Design review of a minibinder against a NifU N-terminal domain-containing protein

Target, a NifU N-terminal domain-containing protein from Phycisphaerales: MPYNVVEFQETPNPHAMKCVLDRAIAESPRSYFSREQAAADPLASSLFALEGVTNVLMLGNFVTVSKAPGASWKALKAGVERAMKAAT

Starting binder, 92 residues: GEEEEESEEEKRKRMIRMIKILEKLLELVEKSKSLRKLRKPILDLLHELHQGDYSGAVKELKKKASKYLKSIKDEKAREEFELLLAQFFKLQ

The two are predicted to dock like this:
């Protein structure tokens, strides 16, 4: 079931970005901190496949993605949009 | 021993443990109508933990939790909530 990204919102941490979706993704928070933890969730797995992703939080109508300091937000935003649109 | 500096990996493990405790607290909140006003502060703190900037939100949780703990009528639920809070605040 695909999600459209409505906007990316900056957070107080330049290494974390809030990705607002067009509908709710999680009623209860879902936190992932590694590819291993994300393996059982196809969407979380696709987000961790992006270079430099360190944390993922799915909550309400948003996903917050955290990245390593050297990773690029330009590349990650594009990757997140693709992953959210490909969600089944 | 004397510890002057925590590694980045240790800070990250502590953050993860804090988030796990908050998730358990949310489970208790879902079971108790008297705790529903704690849902949003706990979710906000969980989100801030993912961002790595949580000192202010911890203070807000401590303040709000002490206010609402007295309203828990079920003694076992109150004890469980207090234990989880103690574990959480010990980590920071």
């Amino acid at each position: 079931m695909p999600y459209n990204v409505v906007e990316f919102q900056e957070t107080p941490n330049p290494h974390a970005m809030k990705c607002v979706l067009d509908r709710a993704i999680a009623e209860s928070p879902r936190s992932y901190f590694s590819r291993e933890q994300a393996a059982a969730d196809p969407l979380a797995s696709s987000l961790f496949a992006l270079e430099g992703v360190t944390n993922v939080l799915m909550l309400g109508n948003f996903v917050t993605v955290s990245k390593a300091p050297g990773a690029s937000w330009k590349a990650l935003k594009a990757g997140v949009e693709r992953a959210m649109k490909a969600a089944t | 021993g004397e510890e002057e500096e925590e590694s980045e990996e240790e800070k990250r493990k502590r953050m993860i443990r804090m988030i796990k405790i908050l998730e358990k607290l949310l489970e208790l909140v879902e079971k108790s109508k008297s705790l529903r006003k704690l849902r949003k502060p706990i979710l906000d703190l969980l989100h801030e933990l993912h961002q790595g900037d949580y000192s202010g939100a911890v203070k807000e949780l401590k303040k709000k939790a002490s206010k609402y703990l007295k309203s828990i009528k079920d003694e076992k639920a109150r004890e469980e909530f207090e234990l989880l809070l103690a574990q959480f605040f010990k980590l920071q």

The site is a face of the target's strands, including S31, T54, N55, L57, L59, F62 and K18, bordered by loops carrying T11 to N13, E27 to P29, and F33. In the starting binder, helix 1 sets M15, I16 and I19 against target F33, with R12 and E23 forming hydrogen bonds on either side. Helix 2 presents R39, L43, L46, H47, H50 and Q51.

All structures here, and all judgments of whether binding rises, falls or holds, are computed rather than measured. Each design is made from and compared with the reference, the best design so far.

R12Q has a strongly negative predicted effect. Binder R12 hydrogen-bonds to the backbone of target F33 and T54 and to N55, and also rests against T54. Glutamine only grazes F33 and T54, probably because it lacks the reach and multiple hydrogen-bond donors of arginine. A new bond from binder H50 to target N55 does not compensate.

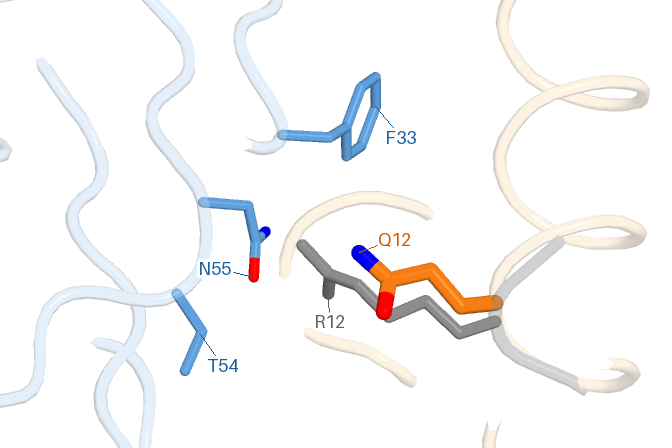
R12Q beside target F33, T54 and N55, with the old side chain in gray, the new one in orange and target residues in blue. Only one of the repeated predictions is pictured each time, with dashes for its possible hydrogen bonds; some don't hold up in repeat predictions, and the text doesn't count them.

E30L, further along helix 1, is disfavored by the calculation. The glutamate has no stable partner on the target in this reference, and leucine merely brushes target S28. Binder R39 also loses its hydrogen bond to the backbone of target E27, so the cost may be indirect.

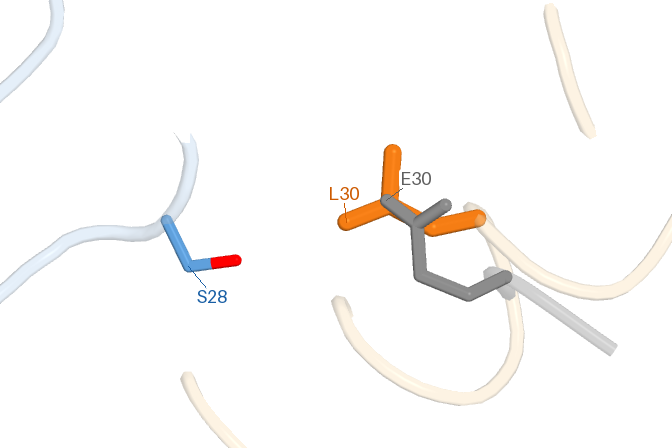
E30L next to target S28.

With L26T, the modelled interface improves. Both side chains lie against target P29, but new hydrogen bonds appear elsewhere on helix 1, from binder E23 to the backbone of target S31 and from binder E30 to target S28. The smaller threonine may let the helix settle closer to this stretch. L26T becomes the reference.

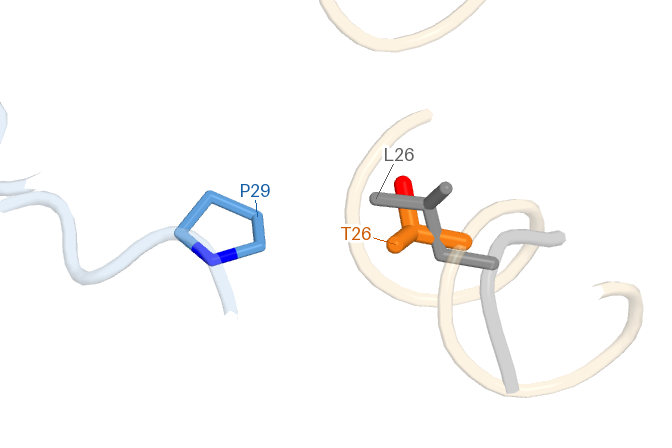
L26T next to target P29.

H47E, in helix 2, leaves predicted binding about the same. Histidine contacts target K18, L57, F62 and T64 and hydrogen-bonds to T64. Glutamate gives up T64, stays against L57 and F62, and forms a salt bridge with the positively charged K18. The trade appears even, and the reference keeps H47.

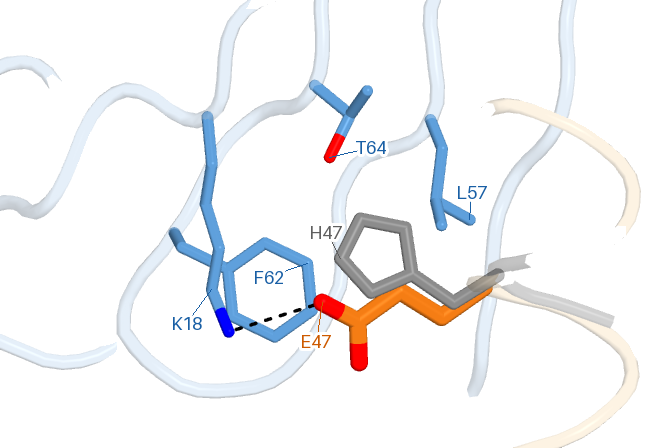
H47E among target K18, L57, F62 and T64.

R12E/R39K/L46K/Q51Y is expected to hurt badly. No reliable binding pose emerges, so the new contacts are unknown. Reversing the charge of binder R12 and putting lysine where L46 meets the nonpolar target P29 and L57 are plausible causes, but neither can be separated from the other mutations.

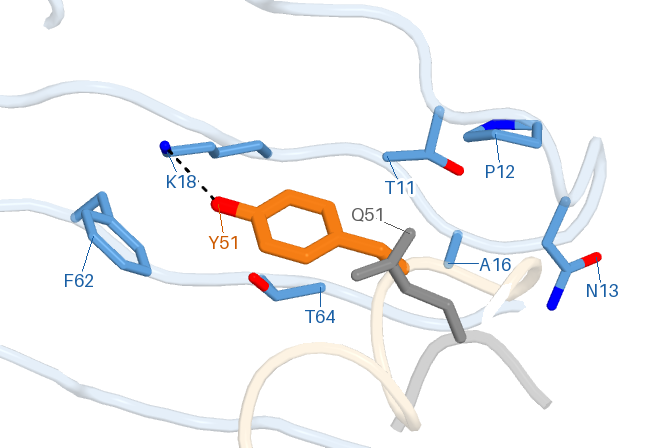
Q51Y with nearby target residues, including T11, P12 and N13.

The calculation strongly disfavors I16V/E23P/R39F, and cannot place the binder with confidence. In the reference, binder I16 touches target F33, E23 bonds to target S31, and R39 bonds to the backbone of target E27. Valine trims the first side chain, while proline and phenylalanine cannot supply those hydrogen bonds. Proline may also distort helix 1.

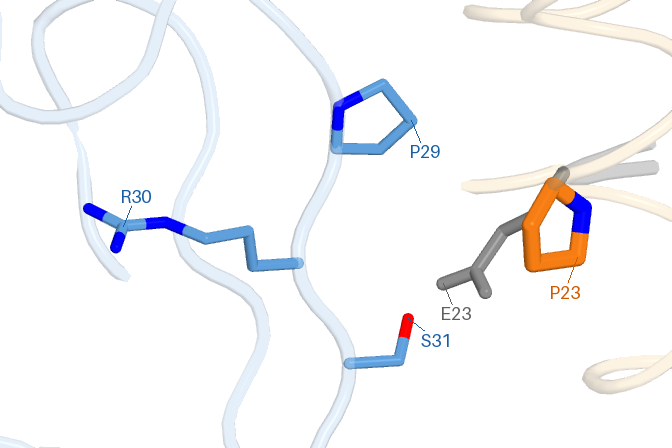
E23P laid onto the reference pose, near target P29, R30 and S31.

Under I19V, the modelled interface deteriorates sharply. Valine still sits against target F33, as isoleucine does, so the contacts do not explain the size of the loss. One possibility is that the fit against the aromatic ring is sensitive to a single missing carbon.

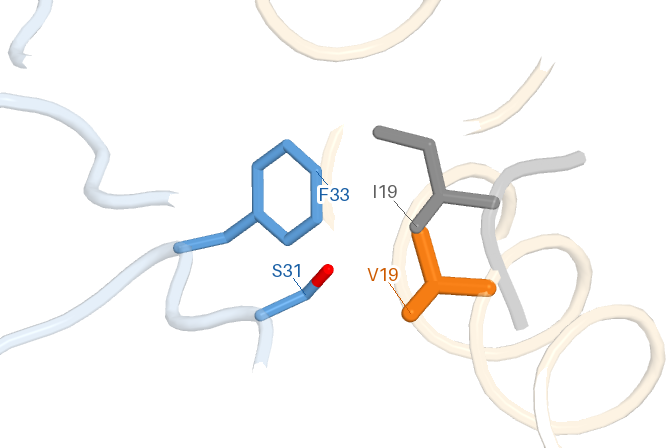
I19V beside target S31 and F33.

For L46H, the predicted effect is large and negative. On helix 2, leucine spans target P29 and L57, whereas histidine keeps only P29. Helix 1 contacts shift too: binder R12 loses its packing against target T54 and its bond to N55, and binder E23 loses its bond to the target S31 backbone. New contacts from binder R12, I16 and I19 to target F33, Q37 and S31, respectively, do not make up for this. In this setting, histidine seems to sacrifice nonpolar packing without finding a polar partner.

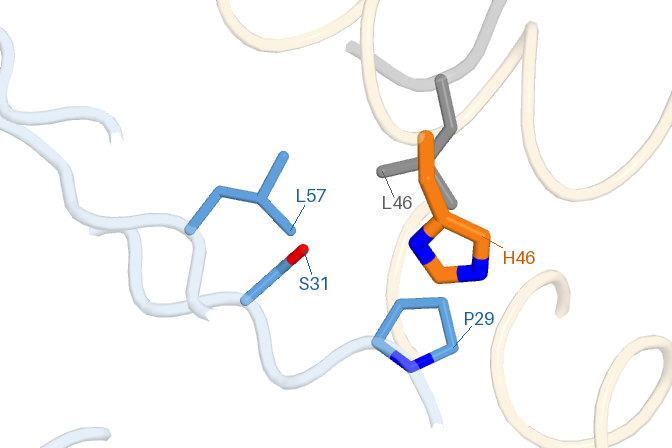
L46H with target P29, S31 and L57.

I19V/E27K/H47Y/Q51T is heavily disfavored by the calculation. Binder Y47 lies against target K18, L57 and F62 but lacks the bond to T64. Binder T51 preserves contact with target T11 and N13, and binder position 27 has no lasting contact either way. Despite some added packing elsewhere, binder R12 loses its T54 packing and N55 bond, and E23 loses a bond to target S31. I19V, damaging alone, could account for the result, so it says little about the other mutations.

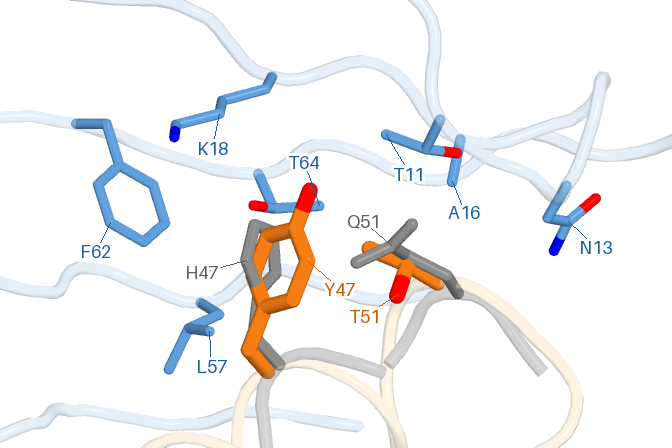
H47Y and Q51T with target residues including T11, N13, K18 and F62.

I16W/H50F/Q51N has a severely negative predicted effect and yields no dependable pose. In the reference, binder H50 fits against target S31, F33 and L57 while hydrogen-bonding to S31. Phenylalanine keeps a ring but cannot make that side-chain bond, and tryptophan at binder position 16 may crowd target F33. The share of each mutation is unresolved.

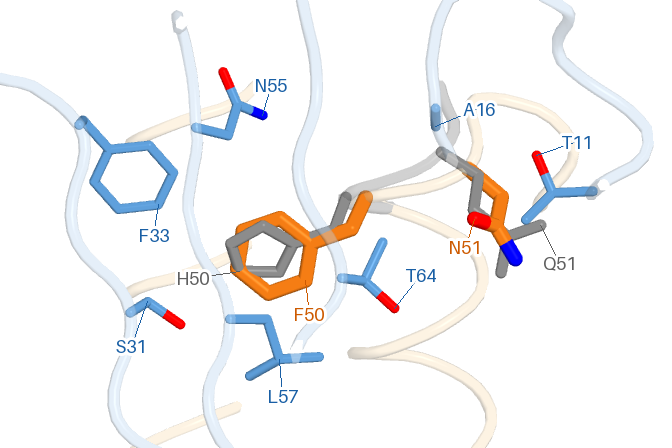
H50F and Q51N laid onto the reference pose, near target T11, S31, F33 and L57.

M15F/I16V/E30L/H50E is expected to hurt greatly, and its position on the target is uncertain. The mutations reshape the binder's nonpolar patch on target F33, remove the glutamate that bonds to target S28, and replace the H50 ring with a charge beside target F33 and L57. Any of these could contribute.

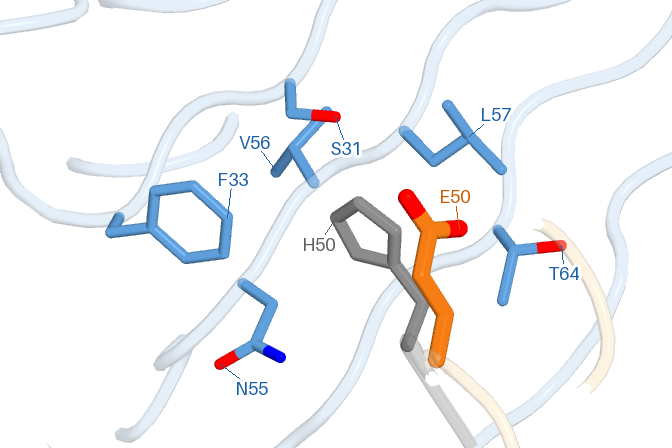
H50E laid onto the reference pose, near target S31, F33, N55 and L57.

With I16K/H47E/Q51T/F89L, the modelled interface deteriorates markedly. Binder K16 still touches target F33, E47 pairs with target K18, T51 holds target T11 and N13, and position 89 in helix 4 has no stable target contact. Binder R12, however, loses its T54 packing and N55 bond. Since H47E alone is neutral, suspicion falls on the other mutations or their combination, perhaps on the lysine charge beside an aromatic ring.

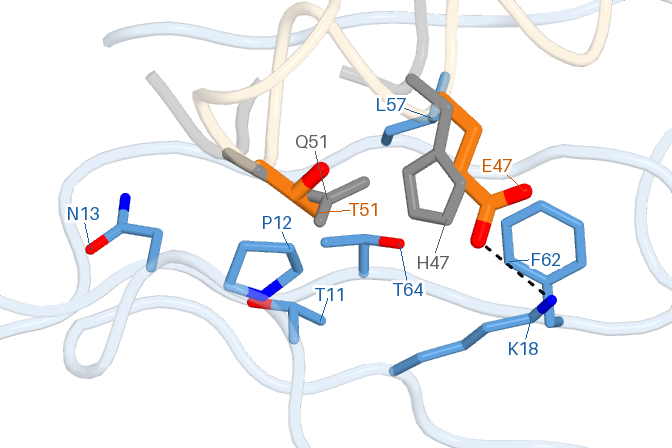
H47E and Q51T with target residues including T11, N13, K18 and F62.

R12Y is strongly disfavored by the calculation. Tyrosine retains a hydrogen bond to the backbone of target T54, but loses those to F33 and N55. A single hydroxyl on a rigid ring apparently cannot stand in for the spread of donors on arginine, consistent with the glutamine result.

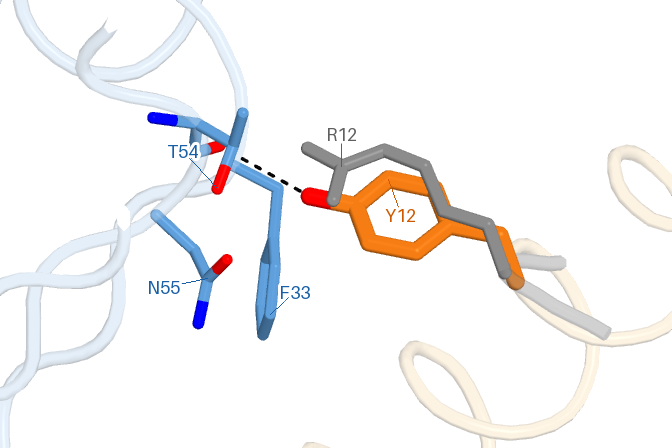
R12Y beside target F33, T54 and N55.

The predicted effect of R12H/I19Y/E23V/H50M is very negative, with no trustworthy pose to inspect. The design replaces binder R12 and I19, both sensitive to single mutations, along with the E23 and H50 side chains that bond to target S31. Several losses may be adding up.

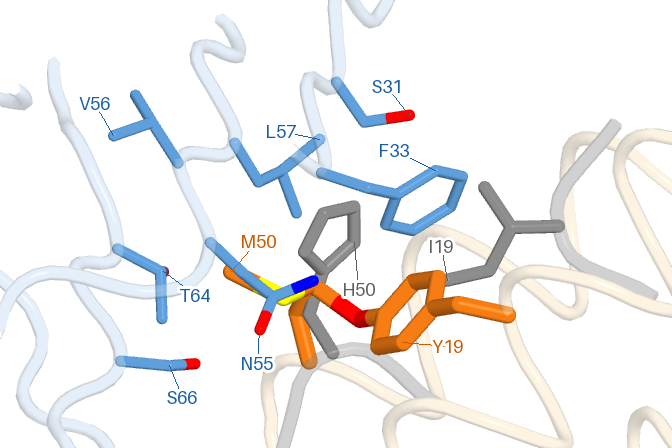
H50M and I19Y with target residues including S31, F33, N55 and L57.

K11I/L43D/H47E is favored by the calculation. Binder position 11 has no steady contact before or after. Binder D43 keeps the leucine's contact with target L59 but not P29, and E47 forms the salt bridge to target K18 while touching F62. Some packing is lost, between binder R12 and target T54, binder M15 and target F33, and binder L46 and target L57. Extra negative charge in the region of K18 may help, but the contacts do not clearly explain the gain, and H47E alone is neutral. All three mutations join L26T in the reference.

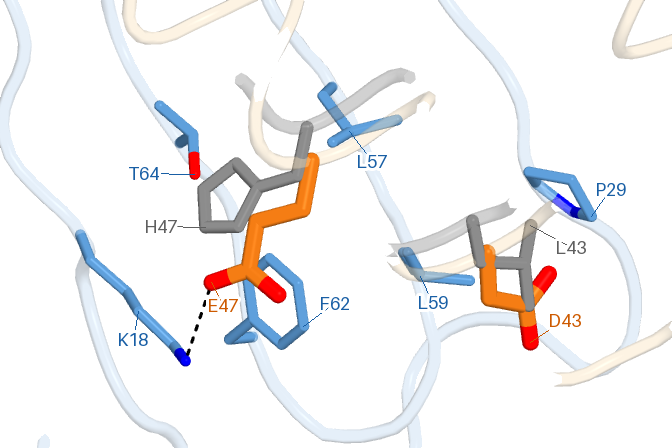
H47E and L43D with target residues including K18, P29, L59 and F62.

With L28I/R39K/L46H/Q51G, the modelled interface improves. Binder H46 stays against target P29 and now hydrogen-bonds to S31. Binder G51 exchanges the glutamine's contact with target T11 for a backbone-to-backbone bond with N13. Binder K39 keeps the bond to the target E27 backbone, and I28, like the leucine, has no stable target contact. Elsewhere, binder M15, D43 and E47 gain packing against target F33, P29 and L57, respectively, while binder E23 loses its bonds to S31 and T26 leaves P29.

L46H is strongly disfavored alone in the earlier reference, so context evidently matters. Here histidine may be accommodated because it takes over from E23 as a partner of target S31, although no single mutation can be credited. All four are carried into the reference.

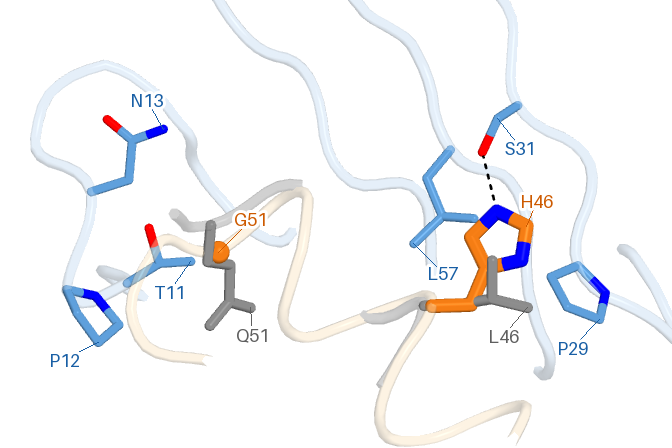
Q51G and L46H with target residues including T11, N13, P29 and S31.

R12H/E23D/E47M/D53S is expected to hurt substantially. Binder H12 touches target F33 but makes none of the arginine's hydrogen bonds. Binder M47 spreads over target K18, L57, L59 and F62 at the price of the salt bridge. Binder D23 loses an already faint contact with target S31, and S53, in a loop, stays against target P12. Binder H50 gains contacts with target N55 and T64, while H46 loses its S31 bond. Given the single mutations at position 12, losing arginine is a likely contributor, and the reference stands.

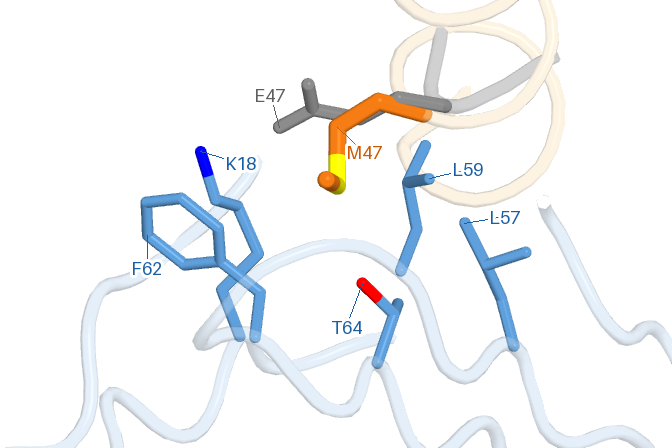
E47M among target K18, L57, L59, F62 and T64.

The best design overall is K11I/L26T/L28I/R39K/L43D/L46H/H47E/Q51G. The calculation favors it over the start by a wide margin, and its interface is predicted with confidence.

Final binder: GEEEEESEEEIRKRMIRMIKILEKLTEIVEKSKSLRKLKKPIDDLHEELHGGDYSGAVKELKKKASKYLKSIKDEKAREEFELLLAQFFKLQ

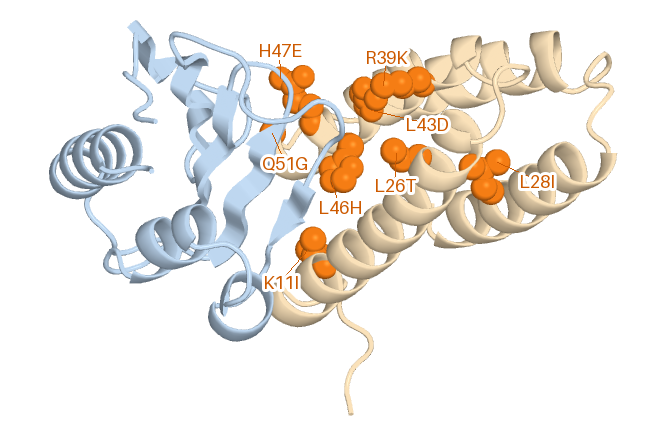
The final complex, with the target in pale blue, the binder in pale orange and side chains that differ from the start as orange spheres.

On helix 1, the predictions favor arginine at binder position 12, bonding to target N55 and the backbone of F33 and T54, followed by nonpolar M15, I16 and I19 around target F33. The evidence is most direct for R12, where glutamine and tyrosine are both costly, and I19, where even valine is. Threonine is preferred to leucine at position 26, and glutamate to leucine at 30, where it can bond to target S28.

On helix 2, the favored designs have arginine or lysine at 39 for the backbone of target E27, and H50 bonding to target S31 while lying against F33 and L57. Position 47 accepts histidine or a glutamate paired with target K18. Binder D43, H46 and G51 are supported only in combination, so they are best kept with their companion mutations, H46 especially.

The predictions argue against replacing R12, shortening I19, or introducing histidine at 46 without a hydrogen-bond partner. More tentatively, because these changes appear only alongside others, they also discourage replacing H50, putting proline in helix 1, and adding charge or bulk to the binder's patch on target F33.